Target, an XRE family transcriptional regulator from Bacteroides: MSLNDRLRIVVNEFFHGNKAAFARAAKISDQRAYSFLSVRSNTEPPARVLENLAKYLPNLNATWLLTGEGEMIQDKSTPEMPITLVSVNEYKSRLQQMEVRLEALRAQVVLKDKLLAGLLRKVENKTK

Starting design, a 92-residue minibinder: SDKIEELEDLLERLEDADLKELKRILKELDVIKEEVEELYEEIEEEEPEEDDEDLEERVRRIKADVRYYGRKAGDIRDAIKELAEKFDELAN

Predicted structure:
């Protein structure tokens, strides 16, 4: 398992597959992020990229990222992000709003997935 | 039903679409991916004043859904990029 393989795992687990979000966290362009994350890439990320990623994700085990040894997630030593306490009623309202937004996202993802499947079938039928 | 006809209409338009149409769809997927990340950040920024097992279960479900649709949107985006390259080769 290469460093690039482990970076792809990090994007999936910490950024939910969002390569652009990874690029923002690593403070690089989308194009550079894609060059590190491509399935066949052996492009070595510079140390600054790994440093920015480790600062952004305090629970990421940098030794695992660099060497593959140990676990990807390590015990937190100090969380830097403050958490705001809200009333139970406000929190329930926020969760309901998030659930509505998630349903809209689900519908869009399902639609795009069906459009892709149809286009792939068309391309396969034409490329004989 | 009406939704099936709408999807078939949309598929037919994409069958004739050029790279410009595929790039528009990629932009829409970028918006979806940003919304997914925003949702995940928002749920991490707040906690209820009191612990509640039902609320904790809802949070777990939201986080799982956010992860799933974020990954799906990324996979679809990557597949469309590859398809756009093949489609450009076929059109020329």
């Amino acid at each position: 398992m290469s460093l690039n393989d482990r970076l792809r795992i990090v994007v999936n687990e910490f950024f939910h597959g969002n390569k652009a979000a990874f690029a923002r966290a690593a403070k690089i362009s989308d194009q550079r992020a894609y060059s590190f994350l491509s399935v066949r890439s052996n492009t070595e990320p510079p140390a600054r990229v790994l440093e920015n990623l480790a600062k952004y994700l305090p629970n990421l085990n940098a030794t695992w990222l660099l060497t593959g040894e140990g676990e990807m997630i390590q015990d937190k030593s100090t969380p830097e992000m403050p958490i705001t306490l809200v009333s139970v009623n406000e929190y329930k309202s926020r969760l309901q709003q998030m659930e509505v937004r998630l349903e809209a996202l689900r519908a869009q993802v399902v639609l795009k997935d069906k459009l892709l499947a149809g286009l792939l079938r068309k391309v396969e039928n034409k490329t004989k | 039903s009406d939704k099936i006809e709408e999807l078939e209409d949309l598929l037919e338009r994409l069958e004739d679409a050029d790279l410009k149409e595929l790039k528009r769809i990629l932009k829409e997927l970028d918006v979806i991916k940003e919304e997914v990340e925003e949702l995940y950040e928002e749920i991490e920024e707040e906690e209820p004043e009191e612990d509640d097992e039902d609320l904790e279960e809802r949070v777990r479900r939201i986080k799982a859904d956010v992860r799933y649709y974020g990954r799906k949107a990324g996979d679809i985006r990557d597949a469309i990029k590859e398809l756009a390259e093949k489609f450009d080769e076929l059109a020329n």

The site runs along a target helix, from Tyr91 toward the end of the chain, where nonpolar residues such as Met98, Leu102 and Val109 lie among charged ones. The binder's second and third helices rest against it, and a short binder strand pairs with target Thr84 and Val86. All structures and outcomes here are predicted, and none is measured.

## Round 1

What happens when the binder's second helix takes isoleucine 32 to leucine, glutamate 35 to tyrosine and glutamate 42 to phenylalanine?

Result: The variant scores below the starting design, which remains the current lead. Both glutamates lose their salt bridges to target Arg101, and the binder docks differently, with Tyr35 against target Met81, Ile83 and Met98. Trading charges for rings may favor this other placement.

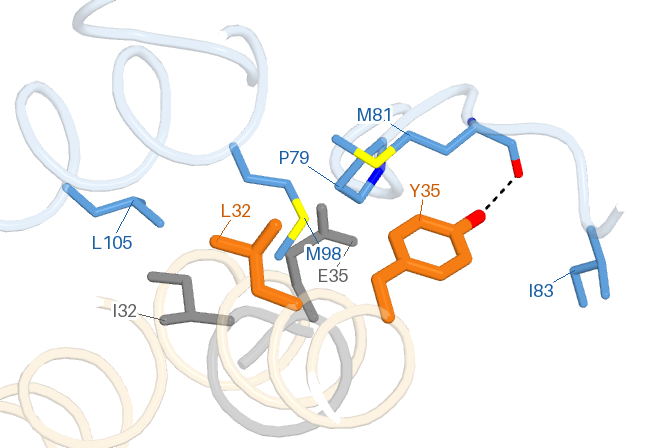
Isoleucine 32 to leucine and glutamate 35 to tyrosine near target Met81, Ile83 and Met98, with old side chains gray, new ones orange and target residues blue. The close-ups each come from a single predicted structure, whose polar contacts are dashed; some don't hold up in repeat predictions, and the text doesn't count them.

## Round 2

What follows from lysine 3 to proline, glutamate 15 to aspartate and tyrosine 69 to tryptophan?

Result: Computed binding goes up, making this the current lead. In the third helix, Trp69 keeps tyrosine's contacts with target Arg106 and Val109, and its larger ring also reaches Val110. Asp15, in a loop, gains a salt bridge to target Lys126, while position 3 stays off the interface. Either new contact could contribute.

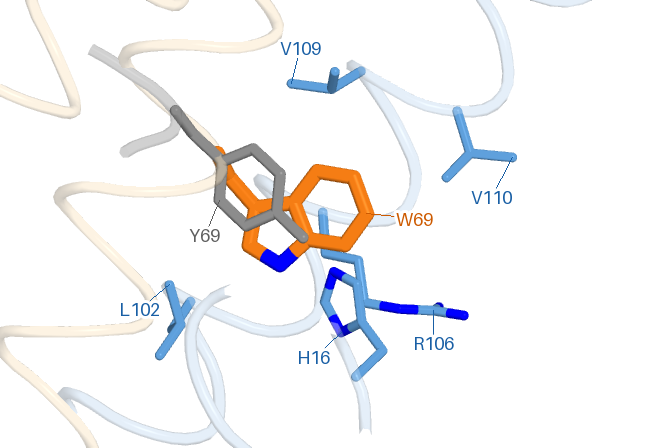
Tyrosine 69 to tryptophan beside target Arg106, Val109 and Val110.

## Round 3

How does the binder fare with tyrosine 40 to tryptophan and glutamate 46 to glutamine?

Result: It scores about level with the current lead, so neither edit is kept. In the strand, Gln46 replaces a salt bridge to target Arg94 with a hydrogen bond, suggesting that the charge is dispensable. Position 40 has little target contact either way.

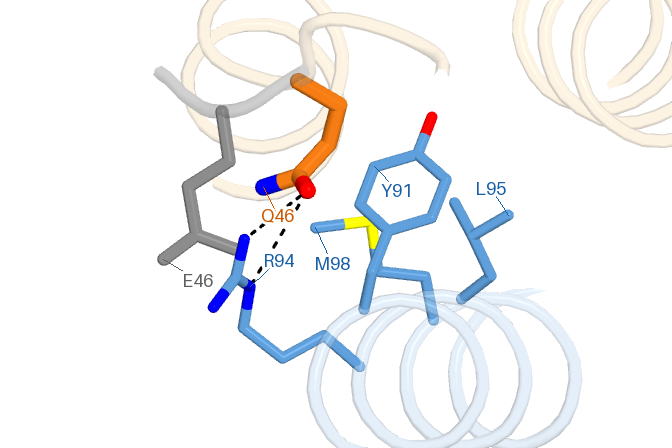
Glutamate 46 to glutamine with target Tyr91, Arg94 and Met98.

## Round 4

What about isoleucine 25 to leucine with glutamate 49 to glutamine?

Result: Computed binding holds steady, and the current lead stays. Leu25 exchanges target Lys112 for Leu116. Gln49 lies against target Tyr91, giving up glutamate's backbone bond to Val86 at no evident net cost.

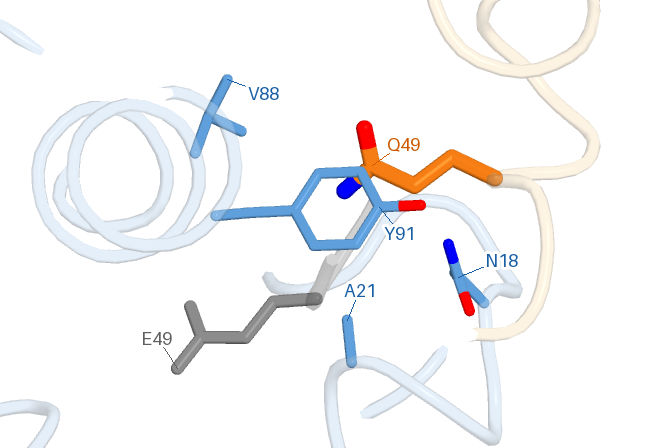
Glutamate 49 to glutamine near target Val88 and Tyr91.

## Round 5

What comes of glutamate 21 to phenylalanine, arginine 58 to methionine and tyrosine 68 to proline?

Result: The variant scores far below the current lead and cannot be placed reliably on the target. Methionine cannot form Arg58's salt bridge to target Glu99. Position 68 has no steady target contact, but proline lacks a backbone hydrogen-bond donor and may disrupt the third helix.

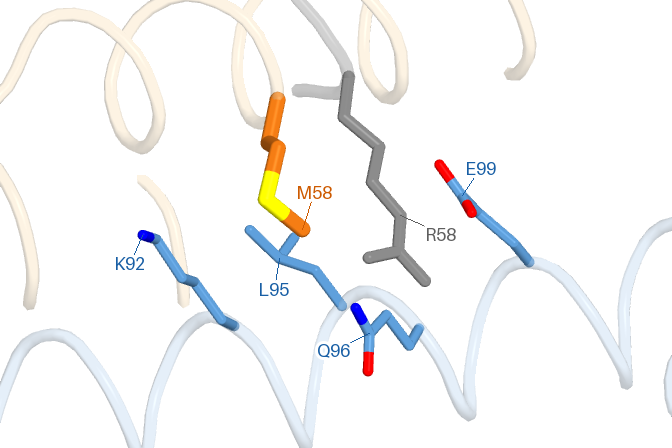
Arginine 58 to methionine beside target Leu95 and Glu99.

## Round 6

How do arginine 58 to tyrosine, lysine 63 to proline and isoleucine 80 to valine fare?

Result: Computed binding goes down sharply, with no dependable docking. Again a proline enters the third helix as the partner for target Glu99 disappears, so these possible causes cannot be separated. Valine also shortens the side chain that meets target Leu116.

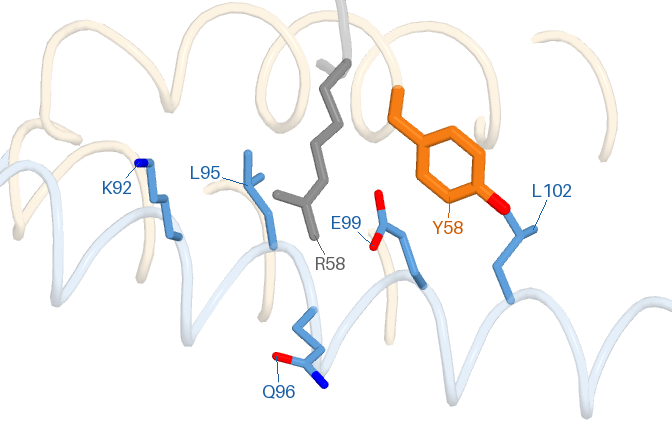
Arginine 58 to tyrosine near target Leu95 and Glu99.

## Round 7

What is the effect of leucine 29 to phenylalanine, tyrosine 40 to phenylalanine and arginine 60 to tyrosine?

Result: The variant roughly ties with the current lead and is set aside. Phe29 rests against target Lys112 as leucine does, and positions 40 and 60 have little or no target contact.

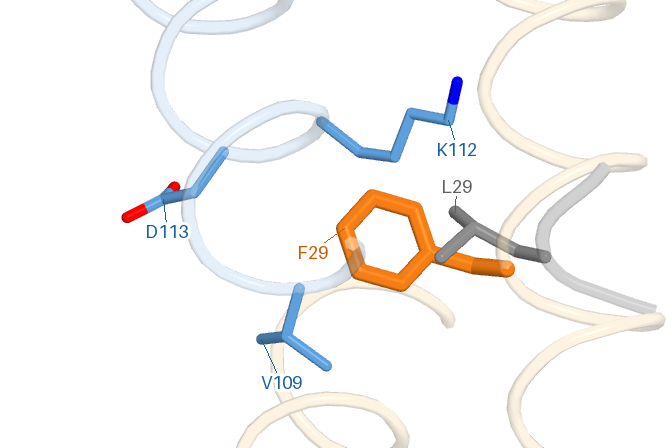
Leucine 29 to phenylalanine with target Val109, Lys112 and Asp113.

## Round 8

What happens with isoleucine 43 to lysine, glutamate 44 to aspartate and glutamate 45 to tryptophan?

Result: This design scores far below the current lead, and its placement is uncertain. At the end of the second helix, Ile43 normally covers target Met98, while Glu45 bonds to target Thr84 through the backbone. A charge may suit the methionine patch poorly, though the neighboring edits could share responsibility.

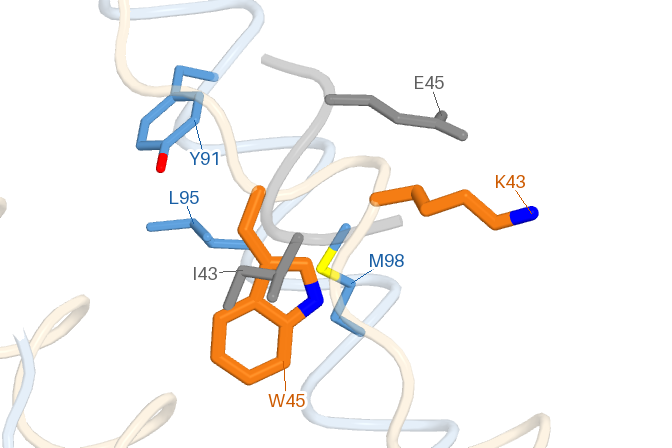
Glutamate 45 to tryptophan and isoleucine 43 to lysine with target Tyr91, Leu95 and Met98.

## Round 9

What follows from isoleucine 25 to leucine and isoleucine 62 to leucine?

Result: The pair scores above the current lead and is carried forward. Leu62 trades target Leu95 for Met98 and Leu102 while staying against Glu99, and Leu25 again reaches target Leu116. Leucine branches farther from the backbone, which may fit better here. Round 4, where Leu25 brings no net gain, points toward position 62 without isolating it.

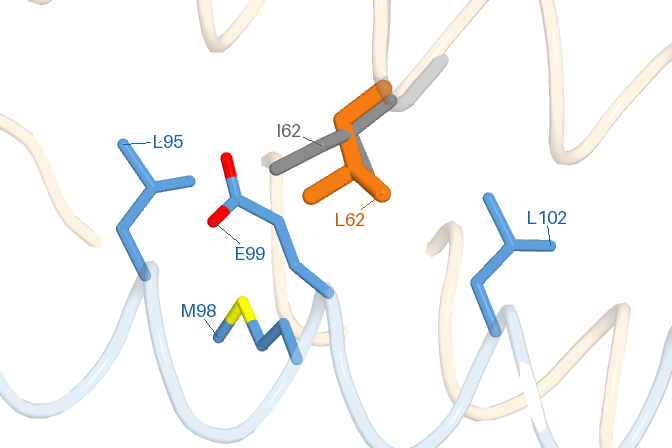
Isoleucine 62 to leucine among target Leu95, Met98, Glu99 and Leu102.

## Round 10

What about leucine 62 to methionine, aspartate 65 to glutamate and tryptophan 69 to tyrosine?

Result: Computed binding goes down a long way. Positions 62 and 65 keep their partners, but Tyr69 misses target Val110. The binder also shifts, parting Ile43 from target Met98 and loosening the strand. These changes only partly explain so large a drop.

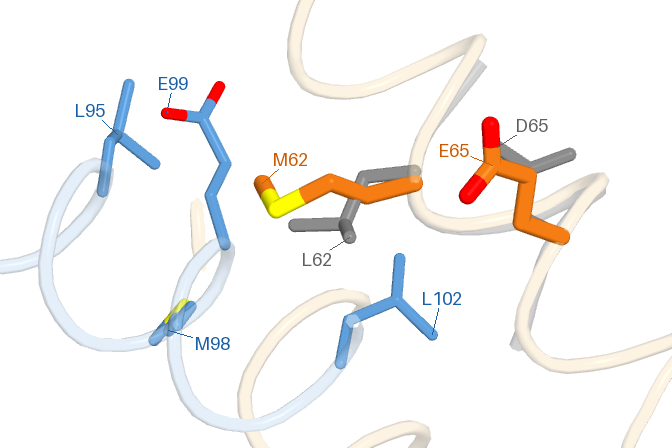
Leucine 62 to methionine and aspartate 65 to glutamate near target Met98, Glu99 and Leu102.

## Round 11

How does the binder respond to leucine 14 to threonine, leucine 62 to asparagine and isoleucine 80 to glutamine?

Result: It scores far below the current lead, and no reliable complex emerges. The replaced residues meet target Val123, the Met98 and Leu102 patch, and Leu116, respectively. Polar groups are costly to bury and probably suit these oily surfaces poorly.

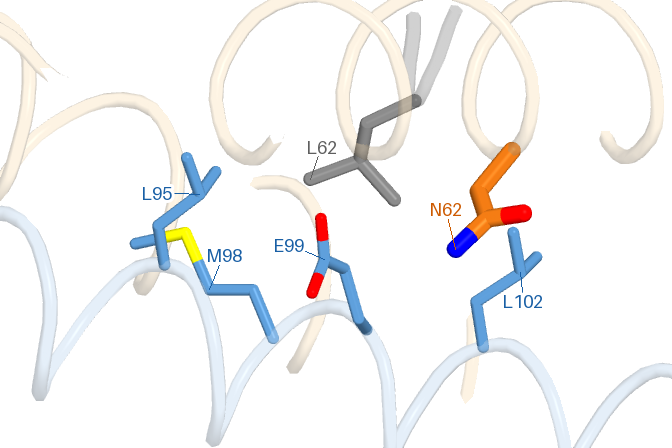
Leucine 62 to asparagine beside target Met98 and Leu102.

## Round 12

What comes of leucine 10 to phenylalanine, leucine 29 to phenylalanine and valine 36 to alanine?

Result: Computed binding goes up, and all three edits enter the current lead. In the first helix, Phe10 keeps target Leu120 and Val123 and adds Glu124, while binder Arg13 gains a hydrogen bond to the backbone of target Lys126. Phe29 adds target Val109, and Ala36 only grazes target Leu105. Broader coverage by the rings may help, but no edit is tested alone.

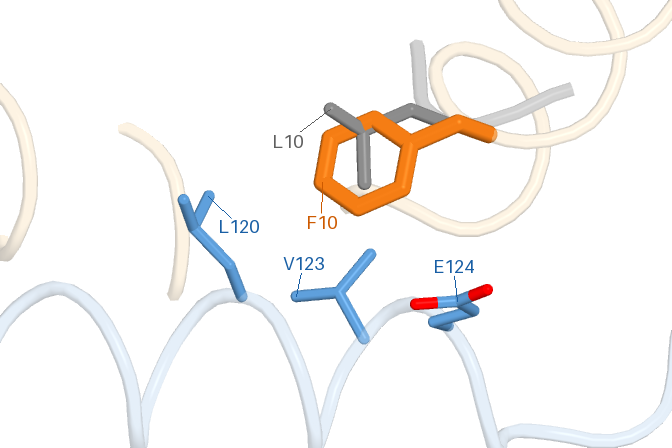
Leucine 10 to phenylalanine with target Leu120, Val123 and Glu124.

## Round 13

What happens with leucine 14 to methionine, proline 48 to valine and glutamate 56 to arginine?

Result: Computed binding is essentially unchanged, so the current lead stands. Met14 meets target Val123 more fully, Val48 keeps proline's contact with target Tyr91, and position 56 stays clear. Lost strand contacts with target Thr84 and Val86 may offset any gain.

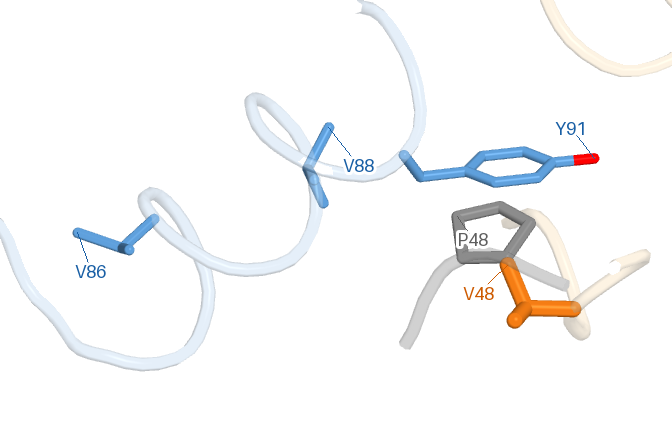
Proline 48 to valine near target Val86, Val88 and Tyr91.

## Round 14

How do aspartate 15 to glutamate, leucine 39 to methionine and isoleucine 80 to glutamine fare?

Result: Together they score below the current lead. Glu15 and Met39 keep their predecessors' partners, but polar Gln80 only brushes target Leu116. Binder Phe10, Arg13 and Asp18 also lose contacts near the target's end, suggesting a looser fit there.

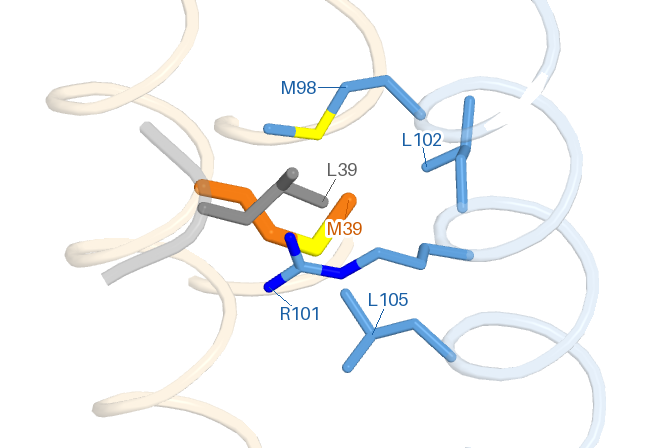
Leucine 39 to methionine beside target Met98, Arg101 and Leu102.

## Round 15

What about phenylalanine 10 to isoleucine with isoleucine 43 to lysine?

Result: Computed binding goes down steeply, leaving the binder's position unresolved. The edits remove the ring against target Leu120, Val123 and Glu124 and put a charge where Ile43 meets target Met98. The parallel with round 8 casts suspicion on Lys43, without proving the case.

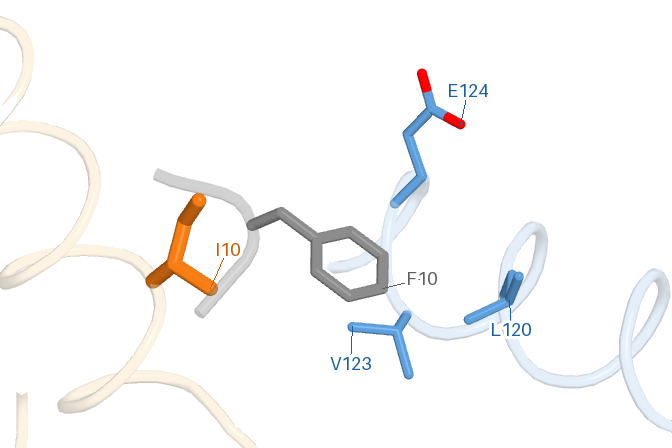
Phenylalanine 10 to isoleucine with target Leu120, Val123 and Glu124.

## Round 16

What follows from isoleucine 43 to alanine, valine 59 to methionine and aspartate 65 to glycine?

Result: The variant scores on a par with the current lead and is not adopted. Ala43 and Gly65 scarcely reach target Met98 and Leu102, respectively, while Met59 keeps target Tyr91 and Leu95. Lost bulk at position 43 thus seems easier to accommodate than lysine.

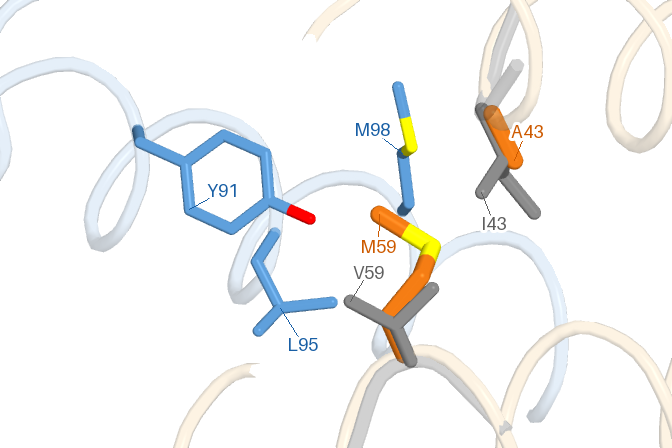
Valine 59 to methionine and isoleucine 43 to alanine near target Tyr91, Leu95 and Met98.

## Round 17

What is the effect of aspartate 15 to glutamate, alanine 36 to valine and glutamate 44 to lysine?

Result: Computed binding goes down. Glu15 preserves the salt bridge to target Lys126 and Val36 regains target Leu105, but strand contacts fall away. Similar losses are tolerated elsewhere, so the contacts leave the cause unclear.

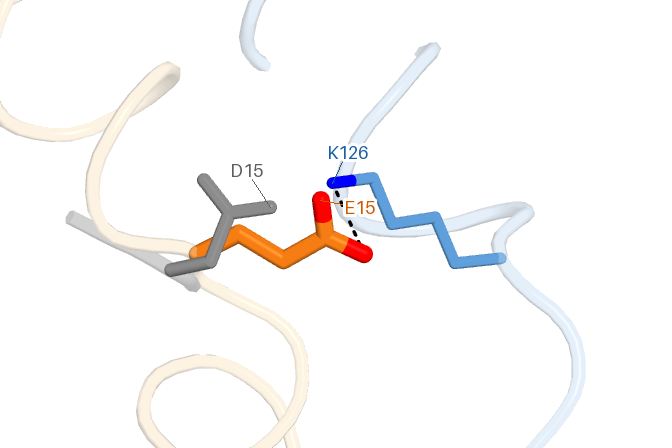
Aspartate 15 to glutamate beside target Lys126.

## Round 18

How does the binder respond to proline 48 to valine and glutamate 49 to proline?

Result: It scores about the same, and the current lead remains. Val48 only skims target Tyr91. Pro49 loses the backbone bond to target Val86 but settles against Val88 and Tyr91, which may compensate.

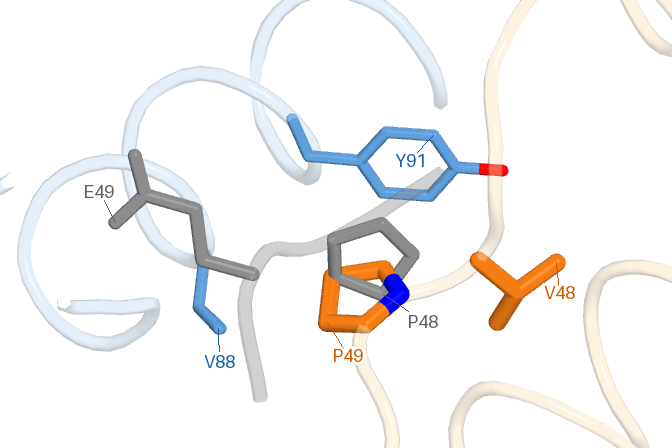
Glutamate 49 to proline and proline 48 to valine with target Val88 and Tyr91.

## Round 19

What comes of arginine 13 to leucine, leucine 14 to isoleucine and glutamate 45 to arginine?

Result: Computed binding hardly moves, and the edits are not kept. Leu13 still meets target Val123 and Lys126, and position 14 stays marginal. Arg45 retains the bond to target Thr84 despite the reversed charge, presumably because that bond uses only backbone atoms.

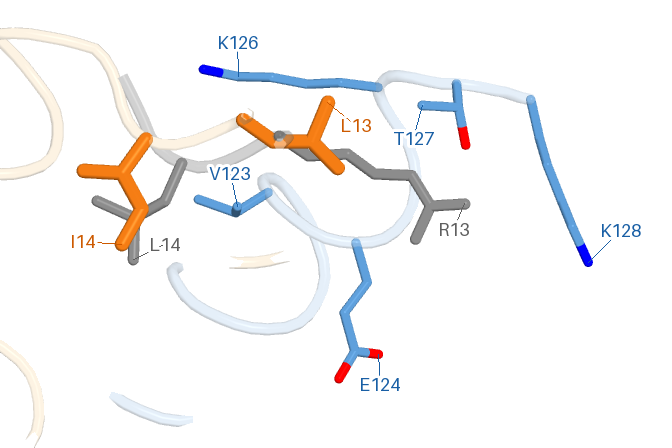
Arginine 13 to leucine and leucine 14 to isoleucine near target Val123, Lys126 and Thr127.

## What does this target want?

The best design comes from round 12 and scores far above the start. It carries Pro3, Phe10, Asp15, Leu25, Phe29, Ala36, Leu62 and Trp69.

Final design: SDPIEELEDFLERLDDADLKELKRLLKEFDVIKEEAEELYEEIEEEEPEEDDEDLEERVRRLKADVRYWGRKAGDIRDAIKELAEKFDELAN

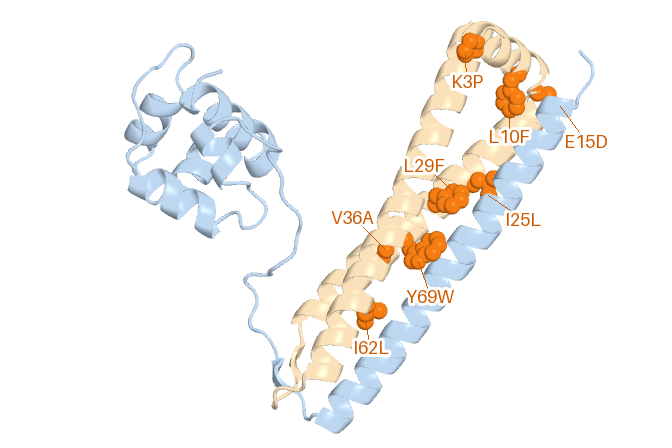
The final complex, with the target pale blue, the binder pale orange and side chains that differ from the start as orange spheres.

The predictions favor nonpolar coverage along the target helix. Binder Leu39, Ile43 and Leu62 gather around target Met98, and binder Leu25 and Ile80 meet target Leu116. Aromatic rings appear well suited to binder positions 29 and 69, around target Val109, and to position 10, against target Leu120 and Val123. Because the edits come in groups, these individual preferences are inferences.

The favored design also matches charges: binder Asp15, Glu28 and Glu42 pair with target Lys126, Lys112 and Arg101, respectively, and binder Arg58 with target Glu99. The binder's strand and adjoining loop tolerate several replacements at positions 46, 48 and 49.

The predictions argue against proline within the binder's third helix, lysine at 43, polar residues at 62 and 80, and removal of the charges facing target Arg101 and Glu99. Each appears only in variants whose computed binding goes down.